A binder at this site faces a mixed chemical problem: it must cover the nonpolar side chains and exposed backbone of a helical patch while accommodating the charged residues around it. The target is a bacterial DUF72 domain-containing protein, and the binder is a nanobody, numbered sequentially along its chain. All structures here are modelled, and every effect on binding comes from a calculation, with nothing measured at the bench.

Target sequence: MIHVGTSGYNYPEWKGRFYPEKIAAKAMLPYYAGVFDTVEINYTFYRMPTPALVEGWAGQVPEGFTFTLKAPKRITHDRRLQDVSDPLRAFCAAGATLGNRLGCVLVQLNPNFKCDAPRLQAFIDELPPALRVAFEFRHPSWWTDEIYTMLQARNLALCLADSPERHTPLVRTADYGYLRLRDEGYTEDDIAKWASYVTDRQGAWRDTFVYFKHEDEGKGPEFASLFKARLGQPTPNAER

Starting nanobody: EVQLVESGGGLVQAGGSLRLSCVASGIILRNHVIAWYRQPPGNERDWVATIVMDIEIYADSVKGRFTVSRDNAKNTLYLQMNSLEPEDTATYYCWDKRNGIWGQGTLVTVSS

In the starting model, the binder's CDR1 lies against target Tyr31, Gly34, Val35 and Pro62. CDR2 covers a stretch from target Lys22 to Tyr31, while framework Trp47 touches target Pro20 and framework Asp60 forms a salt bridge with target Lys22. CDR3 reaches target Phe18 and the region around target Val35.

All mutations are in the binder. Each mutant is compared with the parent sequence, meaning the best design so far.

Q: What does p.Lys97Pro do in CDR3?

A: It is predicted to stabilize the complex. Lys97 hydrogen-bonds to the backbone of target Phe18 and packs against target Phe18, Tyr31 and Val35, whereas proline keeps only Val35. Elsewhere, binder Met53 gains target Pro30, binder Ile55 shifts from Pro30 to target Lys26, and binder Val33 loses target Val35 and its backbone hydrogen bond to target Gly34. The lost contacts do not explain an improvement, but proline may stiffen the loop in a useful shape. This mutant becomes the parent sequence.

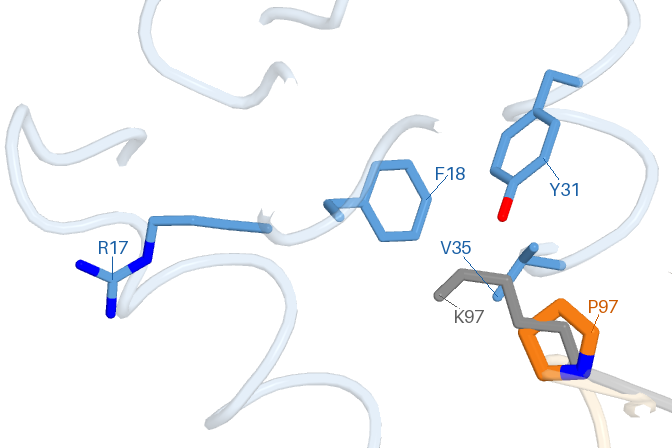
The p.Lys97Pro site near target Phe18, Tyr31 and Val35, with the old side chain gray, the new one orange and target residues blue. The close-ups each come from a single predicted structure, whose polar contacts are dashed; the text goes by what most predictions agree on, which may be fewer bonds.

Q: How does p.Ile28Ser in CDR1 fare?

A: The predicted effect is negative, so the parent sequence stays. Neither isoleucine nor the smaller, polar serine makes lasting contact with the target. Binder Arg98 stops packing against target Gly34, but the contacts do not reveal how that traces back to position 28.

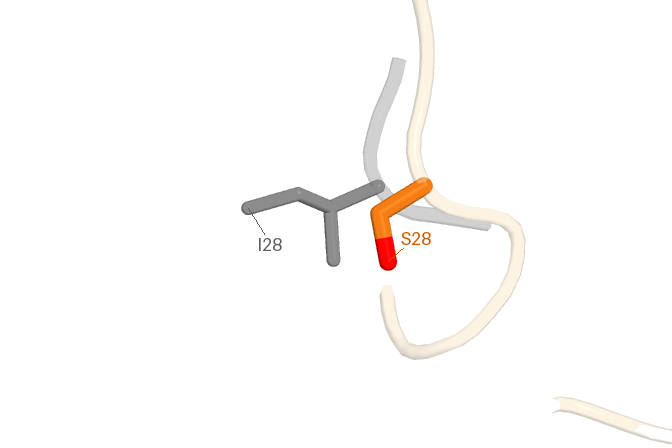
The p.Ile28Ser site, with no target residue near enough to draw.

Q: What happens when p.His32Asn and p.Val33Phe in CDR1 join p.Asp54Gly in CDR2?

A: The set is predicted to be very harmful and is dropped. The model can no longer place the binder reliably. In the parent sequence, His32 only grazes target Gly34 and Asp54 has no regular partner, but Val33 sits against target Tyr31 and Gly34. A phenyl ring could be too bulky there, although this mutant cannot single it out.

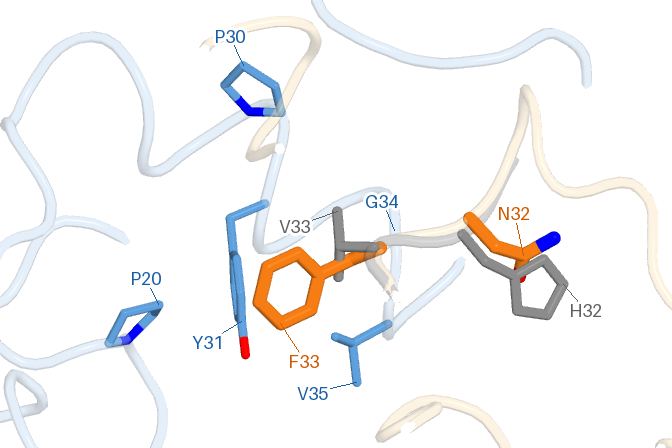
The p.Val33Phe and p.His32Asn sites, overlaid on the parent pose near target Tyr31, Gly34 and Val35.

Q: What about p.Leu29Ile, p.Arg30Ser and p.His32Asn, all in CDR1?

A: Together they are predicted to be harmless, with no real gain, and the parent sequence is retained. Binder positions 29 and 30 have no persistent target contact before or after, and Asn32 brushes target Gly34 as histidine does. Binder Arg98 loses its packing on Gly34 here too, so that loss need not be costly.

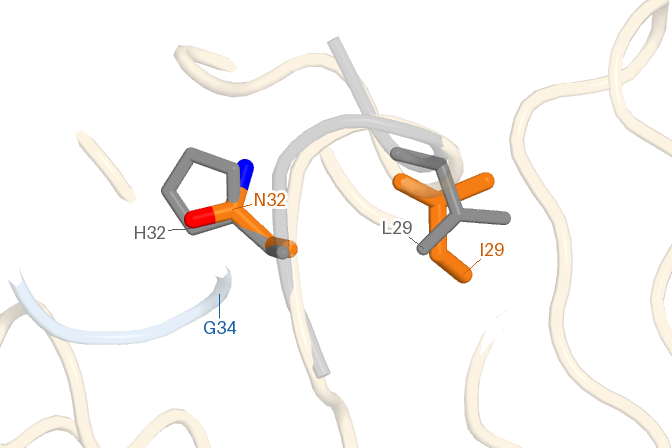
The p.His32Asn and p.Leu29Ile sites, with target Gly34.

Q: How does the complex respond to p.Val33Pro with p.Ile57Thr?

A: The pair is predicted to destabilize it severely and is discarded. No dependable binding pose emerges. Proline removes the backbone NH of a residue lying against target Tyr31 and Gly34. In CDR2, threonine shortens and adds polarity to a side chain that packs on target Lys22 and Ile23. Either could be responsible.

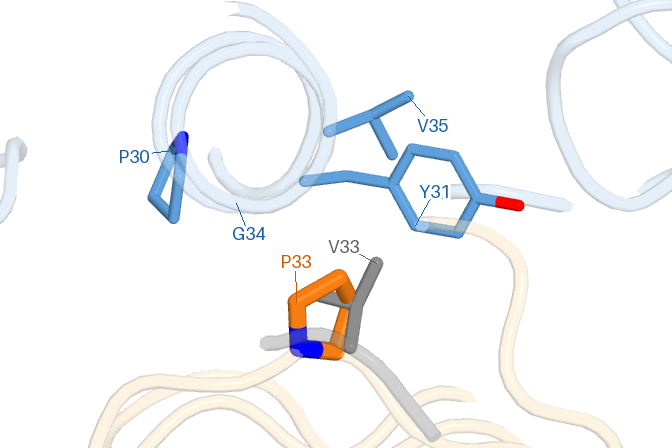
The p.Val33Pro site beside target Pro30, Tyr31, Gly34 and Val35.

Q: What follows from p.Val33Phe together with p.Pro97His?

A: The predicted effect is strongly negative, the binder's placement becomes uncertain, and neither mutation is kept. Val33 and Pro97 normally cover adjacent target residues, Tyr31 and Gly34 for the first and Val35 for the second. Two aromatic rings may crowd this surface. Both phenylalanine mutants fare badly, though each carries other mutations.

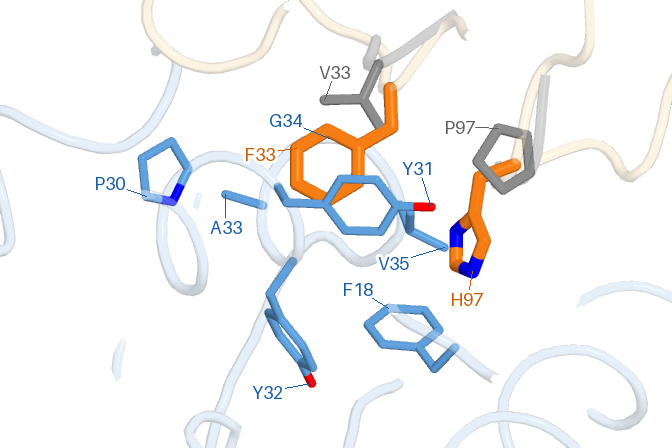
The p.Val33Phe and p.Pro97His sites, overlaid on the parent pose near target Phe18, Tyr31, Gly34 and Val35.

Q: What is the effect of combining p.His32Arg, p.Ile57Thr and p.Tyr58Ile?

A: These are predicted to destabilize the complex greatly, so the parent sequence stands. Again there is no trustworthy pose. His32 and Tyr58 make only glancing contact, with target Gly34 and Lys22 respectively, while Ile57 packs against target Lys22 and Ile23. Disturbing that packing is a plausible cause, but the three mutations cannot be separated here.

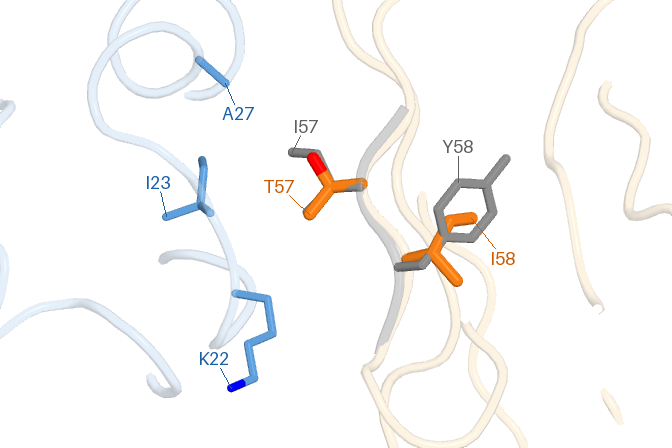
The p.Ile57Thr and p.Tyr58Ile sites, overlaid on the parent pose near target Lys22, Ile23 and Ala27.

Q: What does p.Asp54Gly do alone?

A: It is predicted to be harmful and is not adopted. Neither residue holds a contact with the target, yet binder Arg98 loses its hydrogen bonds to the backbone of target Ala33 and Gly34. Glycine may loosen CDR2 and alter how the whole binder sits.

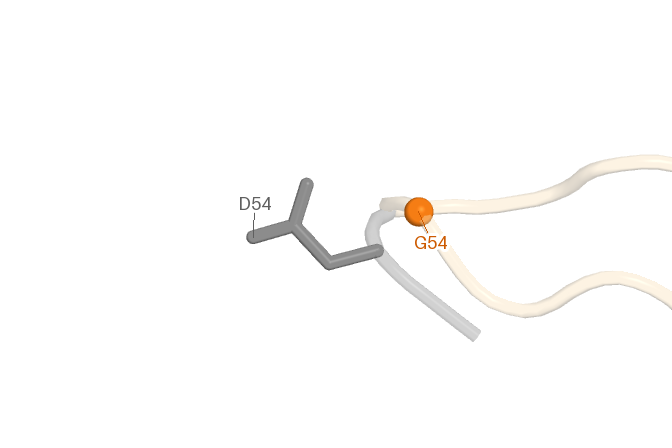
The p.Asp54Gly site, with no target residue within drawing range.

Q: And p.His32Arg by itself?

A: The predicted effect is sharply negative, leaving the parent sequence in place. Arginine, like histidine, merely skims target Gly34, but binder Arg98 again loses its hydrogen bonds to target Ala33 and Gly34. Since asparagine is tolerated in an earlier combination, arginine's length or charge may be the problem. This mutation could also account for much of the earlier triple mutant's decline.

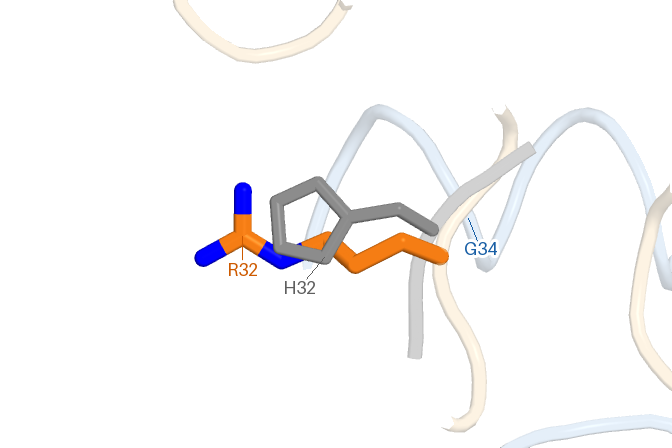
The p.His32Arg site next to target Gly34.

Q: How do p.Met53Leu in CDR2 and p.Gly100Gln in CDR3 perform together?

A: They are predicted to be helpful, and both enter the parent sequence. Leucine preserves methionine's nonpolar contact with target Pro30. Glutamine reaches target Ser225, where glycine has no stable contact. Extending the interface is a reasonable explanation, although neither mutation is tested alone.

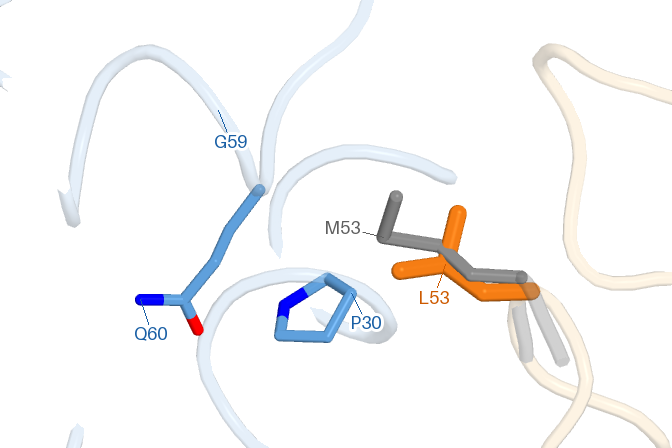
The p.Met53Leu site near target Pro30, Gly59 and Gln60.

Q: What comes of p.Asn31Asp with p.Val33Ala?

A: A large destabilization is predicted, and the pair is set aside. Binder Asn31 lightly touches target Ala33, Gly34 and Pro62, whereas aspartate packs on Pro62 alone. Binder Ala33 keeps valine's contacts with target Tyr31 and Gly34 and restores the backbone hydrogen bond to Gly34. Binder Ile55 replaces Leu53 against target Pro30. These contacts hardly explain the decline, though placing a carboxylate against a nonpolar proline may be costly.

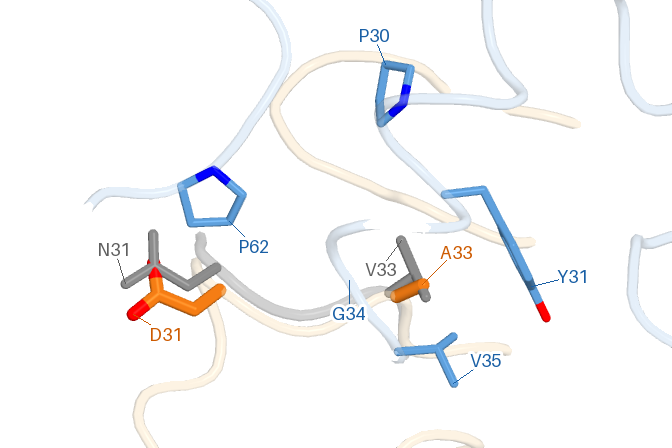
The p.Val33Ala and p.Asn31Asp sites among target Tyr31, Gly34, Val35 and Pro62.

Q: What if p.Val33Ala comes with p.Ile28Ser and p.Ile34Leu?

A: This combination is predicted to stabilize the complex, and all three mutations carry forward. Binder Ala33 again packs on target Tyr31 and Gly34 and makes the backbone hydrogen bond, perhaps because a small side chain lets the two chains approach closely. Binder Thr50 gains target Pro20, and Ile55 again takes over target Pro30 from Leu53. Binder positions 28 and 34 still have no consistent target contact.

No single mutation can be credited, and p.Ile28Ser is unfavorable alone on an earlier parent sequence. The result does cast suspicion on Asp31 in the preceding mutant.

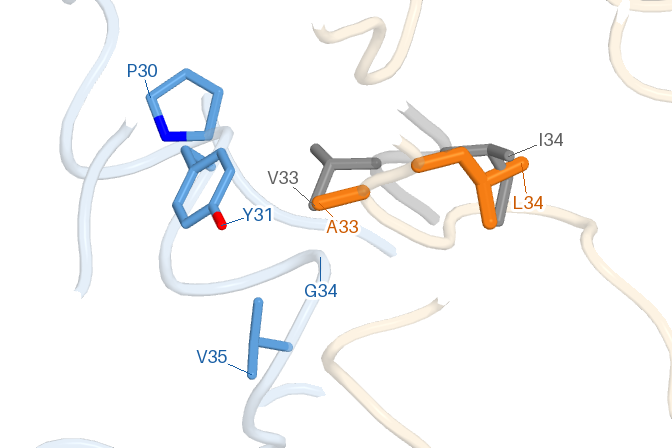
The p.Val33Ala and p.Ile34Leu sites near target Pro30, Tyr31, Gly34 and Val35.

Q: What results from p.Asn31Asp plus p.Pro97Lys?

A: The predicted effect is negative, and the parent sequence is unchanged. Aspartate touches target Pro62 as asparagine does, and the returning lysine adds target Phe18 to proline's contact with target Val35. However, binder Arg98 loses its hydrogen bonds to target Ala33 and Gly34, and binder Gln100 leaves target Ser225. This fits the idea that proline positions its CDR3 neighbors, though aspartate may share the blame.

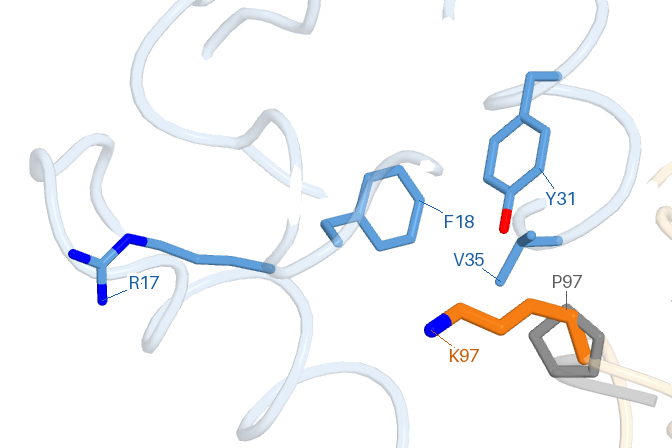
The p.Pro97Lys site near target Arg17, Phe18, Tyr31 and Val35.

Q: How does p.Asn99Asp in CDR3 affect the complex?

A: It is predicted to be essentially neutral and is not taken up. Neither side chain engages the target steadily, so the new charge probably faces solvent.

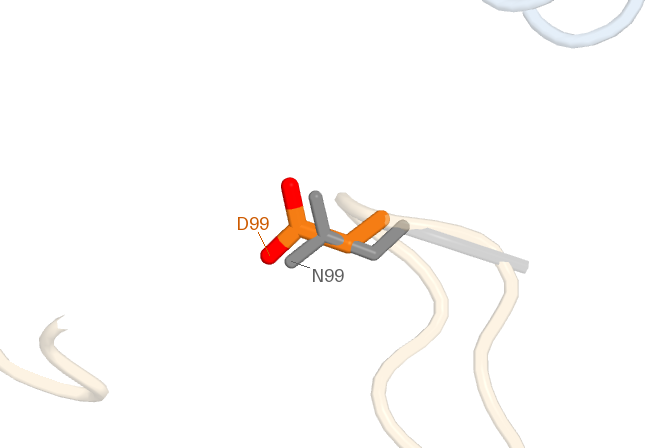
The p.Asn99Asp site, with no target residue close enough to show.

Q: What do p.Val52Gln in CDR2 and p.Arg98Trp in CDR3 do together?

A: They are predicted to be highly harmful and are rejected. The model finds no convincing arrangement for the complex. Val52 provides nonpolar packing against target Pro30 and Tyr31, which a polar glutamine may suit poorly. Arg98 hydrogen-bonds to the backbone of target Ala33 and Gly34, packs on target Val35 and forms a salt bridge with target Asp37. Tryptophan cannot reproduce that charged network, but the share of each mutation is unknown.

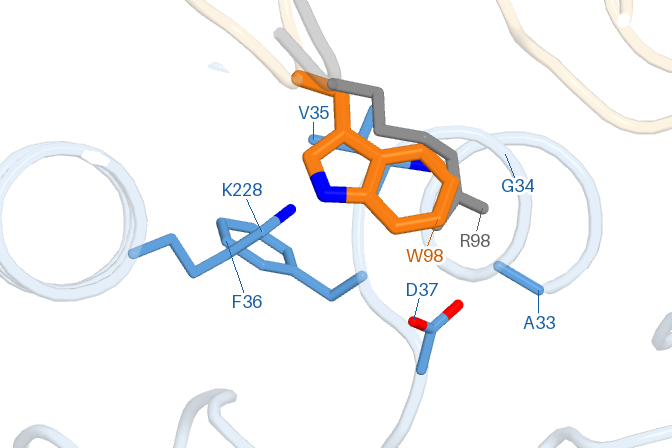
The p.Arg98Trp site, overlaid on the parent pose near target Ala33, Gly34, Val35, Asp37 and Lys228.

Q: What is the outcome of p.Pro97Gly with p.Gln100Glu?

A: The pair is predicted to destabilize the complex, so the parent sequence holds. Glutamate keeps the packing on target Ser225 and adds a hydrogen bond to it. Glycine, however, trades proline's packing on target Val35 for faint contact with target Gly34 and Val35. Lost packing and a more flexible loop may outweigh the new bond.

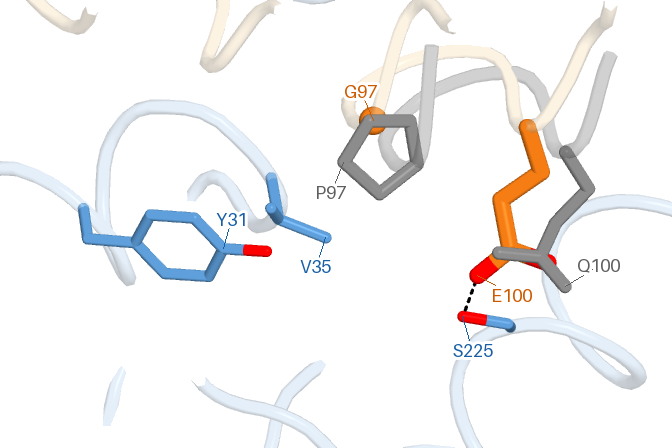
The p.Pro97Gly and p.Gln100Glu sites, with target Tyr31, Val35 and Ser225.

Q: How does p.Pro97Gly fare alongside p.Ile57Leu?

A: The predicted effect is strongly negative, and neither is retained. Gly97 again only brushes target Gly34 and Val35. Leu57 keeps target Ile23 but loses target Lys22, and binder Thr50 loses target Pro20. The drop exceeds that of the previous Gly97 mutant, suggesting that isoleucine's branching matters, although Glu100 may have softened the earlier loss.

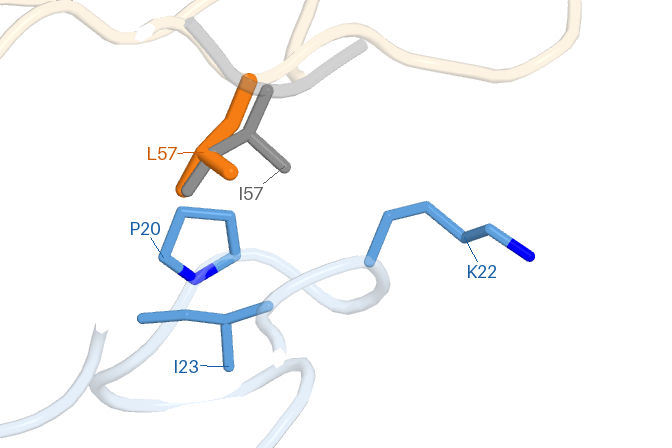
The p.Ile57Leu site beside target Pro20, Lys22 and Ile23.

The best design carries p.Ile28Ser, p.Val33Ala, p.Ile34Leu, p.Met53Leu, p.Lys97Pro and p.Gly100Gln. It is predicted to bind far better than the starting nanobody, with a confidently modelled interface.

Final sequence: EVQLVESGGGLVQAGGSLRLSCVASGISLRNHALAWYRQPPGNERDWVATIVLDIEIYADSVKGRFTVSRDNAKNTLYLQMNSLEPEDTATYYCWDPRNQIWGQGTLVTVSS

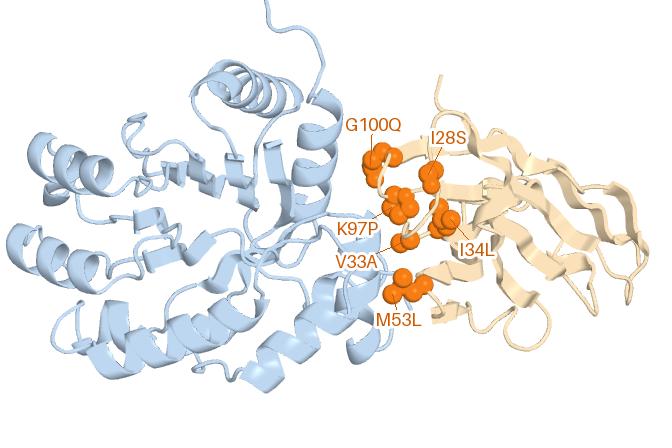
The whole final complex, with the target pale blue, the binder pale orange and side chains that differ from the start as orange spheres.

For this target, the predictions favor compact side chains over the helical patch: alanine at binder position 33 against target Tyr31 and Gly34, and proline at 97 against target Val35. Binder Thr50, Val52, Ile55 and Ile57 supply largely nonpolar packing from target Pro20 to Tyr31, joined by Trp47, while neutral Asn31 covers target Pro62.

The favored design also provides polar partners. Binder Arg98 bonds to the target backbone and Asp37, despite the nearby positive charge of target Lys228. Binder Asp60 pairs with target Lys22, and Gln100 reaches target Ser225.

The predictions argue most directly against arginine at binder position 32, glycine at 54 and a return to lysine at 97. On evidence from combinations only, they also disfavor phenylalanine or proline at 33, aspartate at 31, glycine or histidine at 97, and replacing Val52, Ile57 or Arg98. Added contacts alone are a poor guide here, and even residues that scarcely touch the target can change the predicted binding.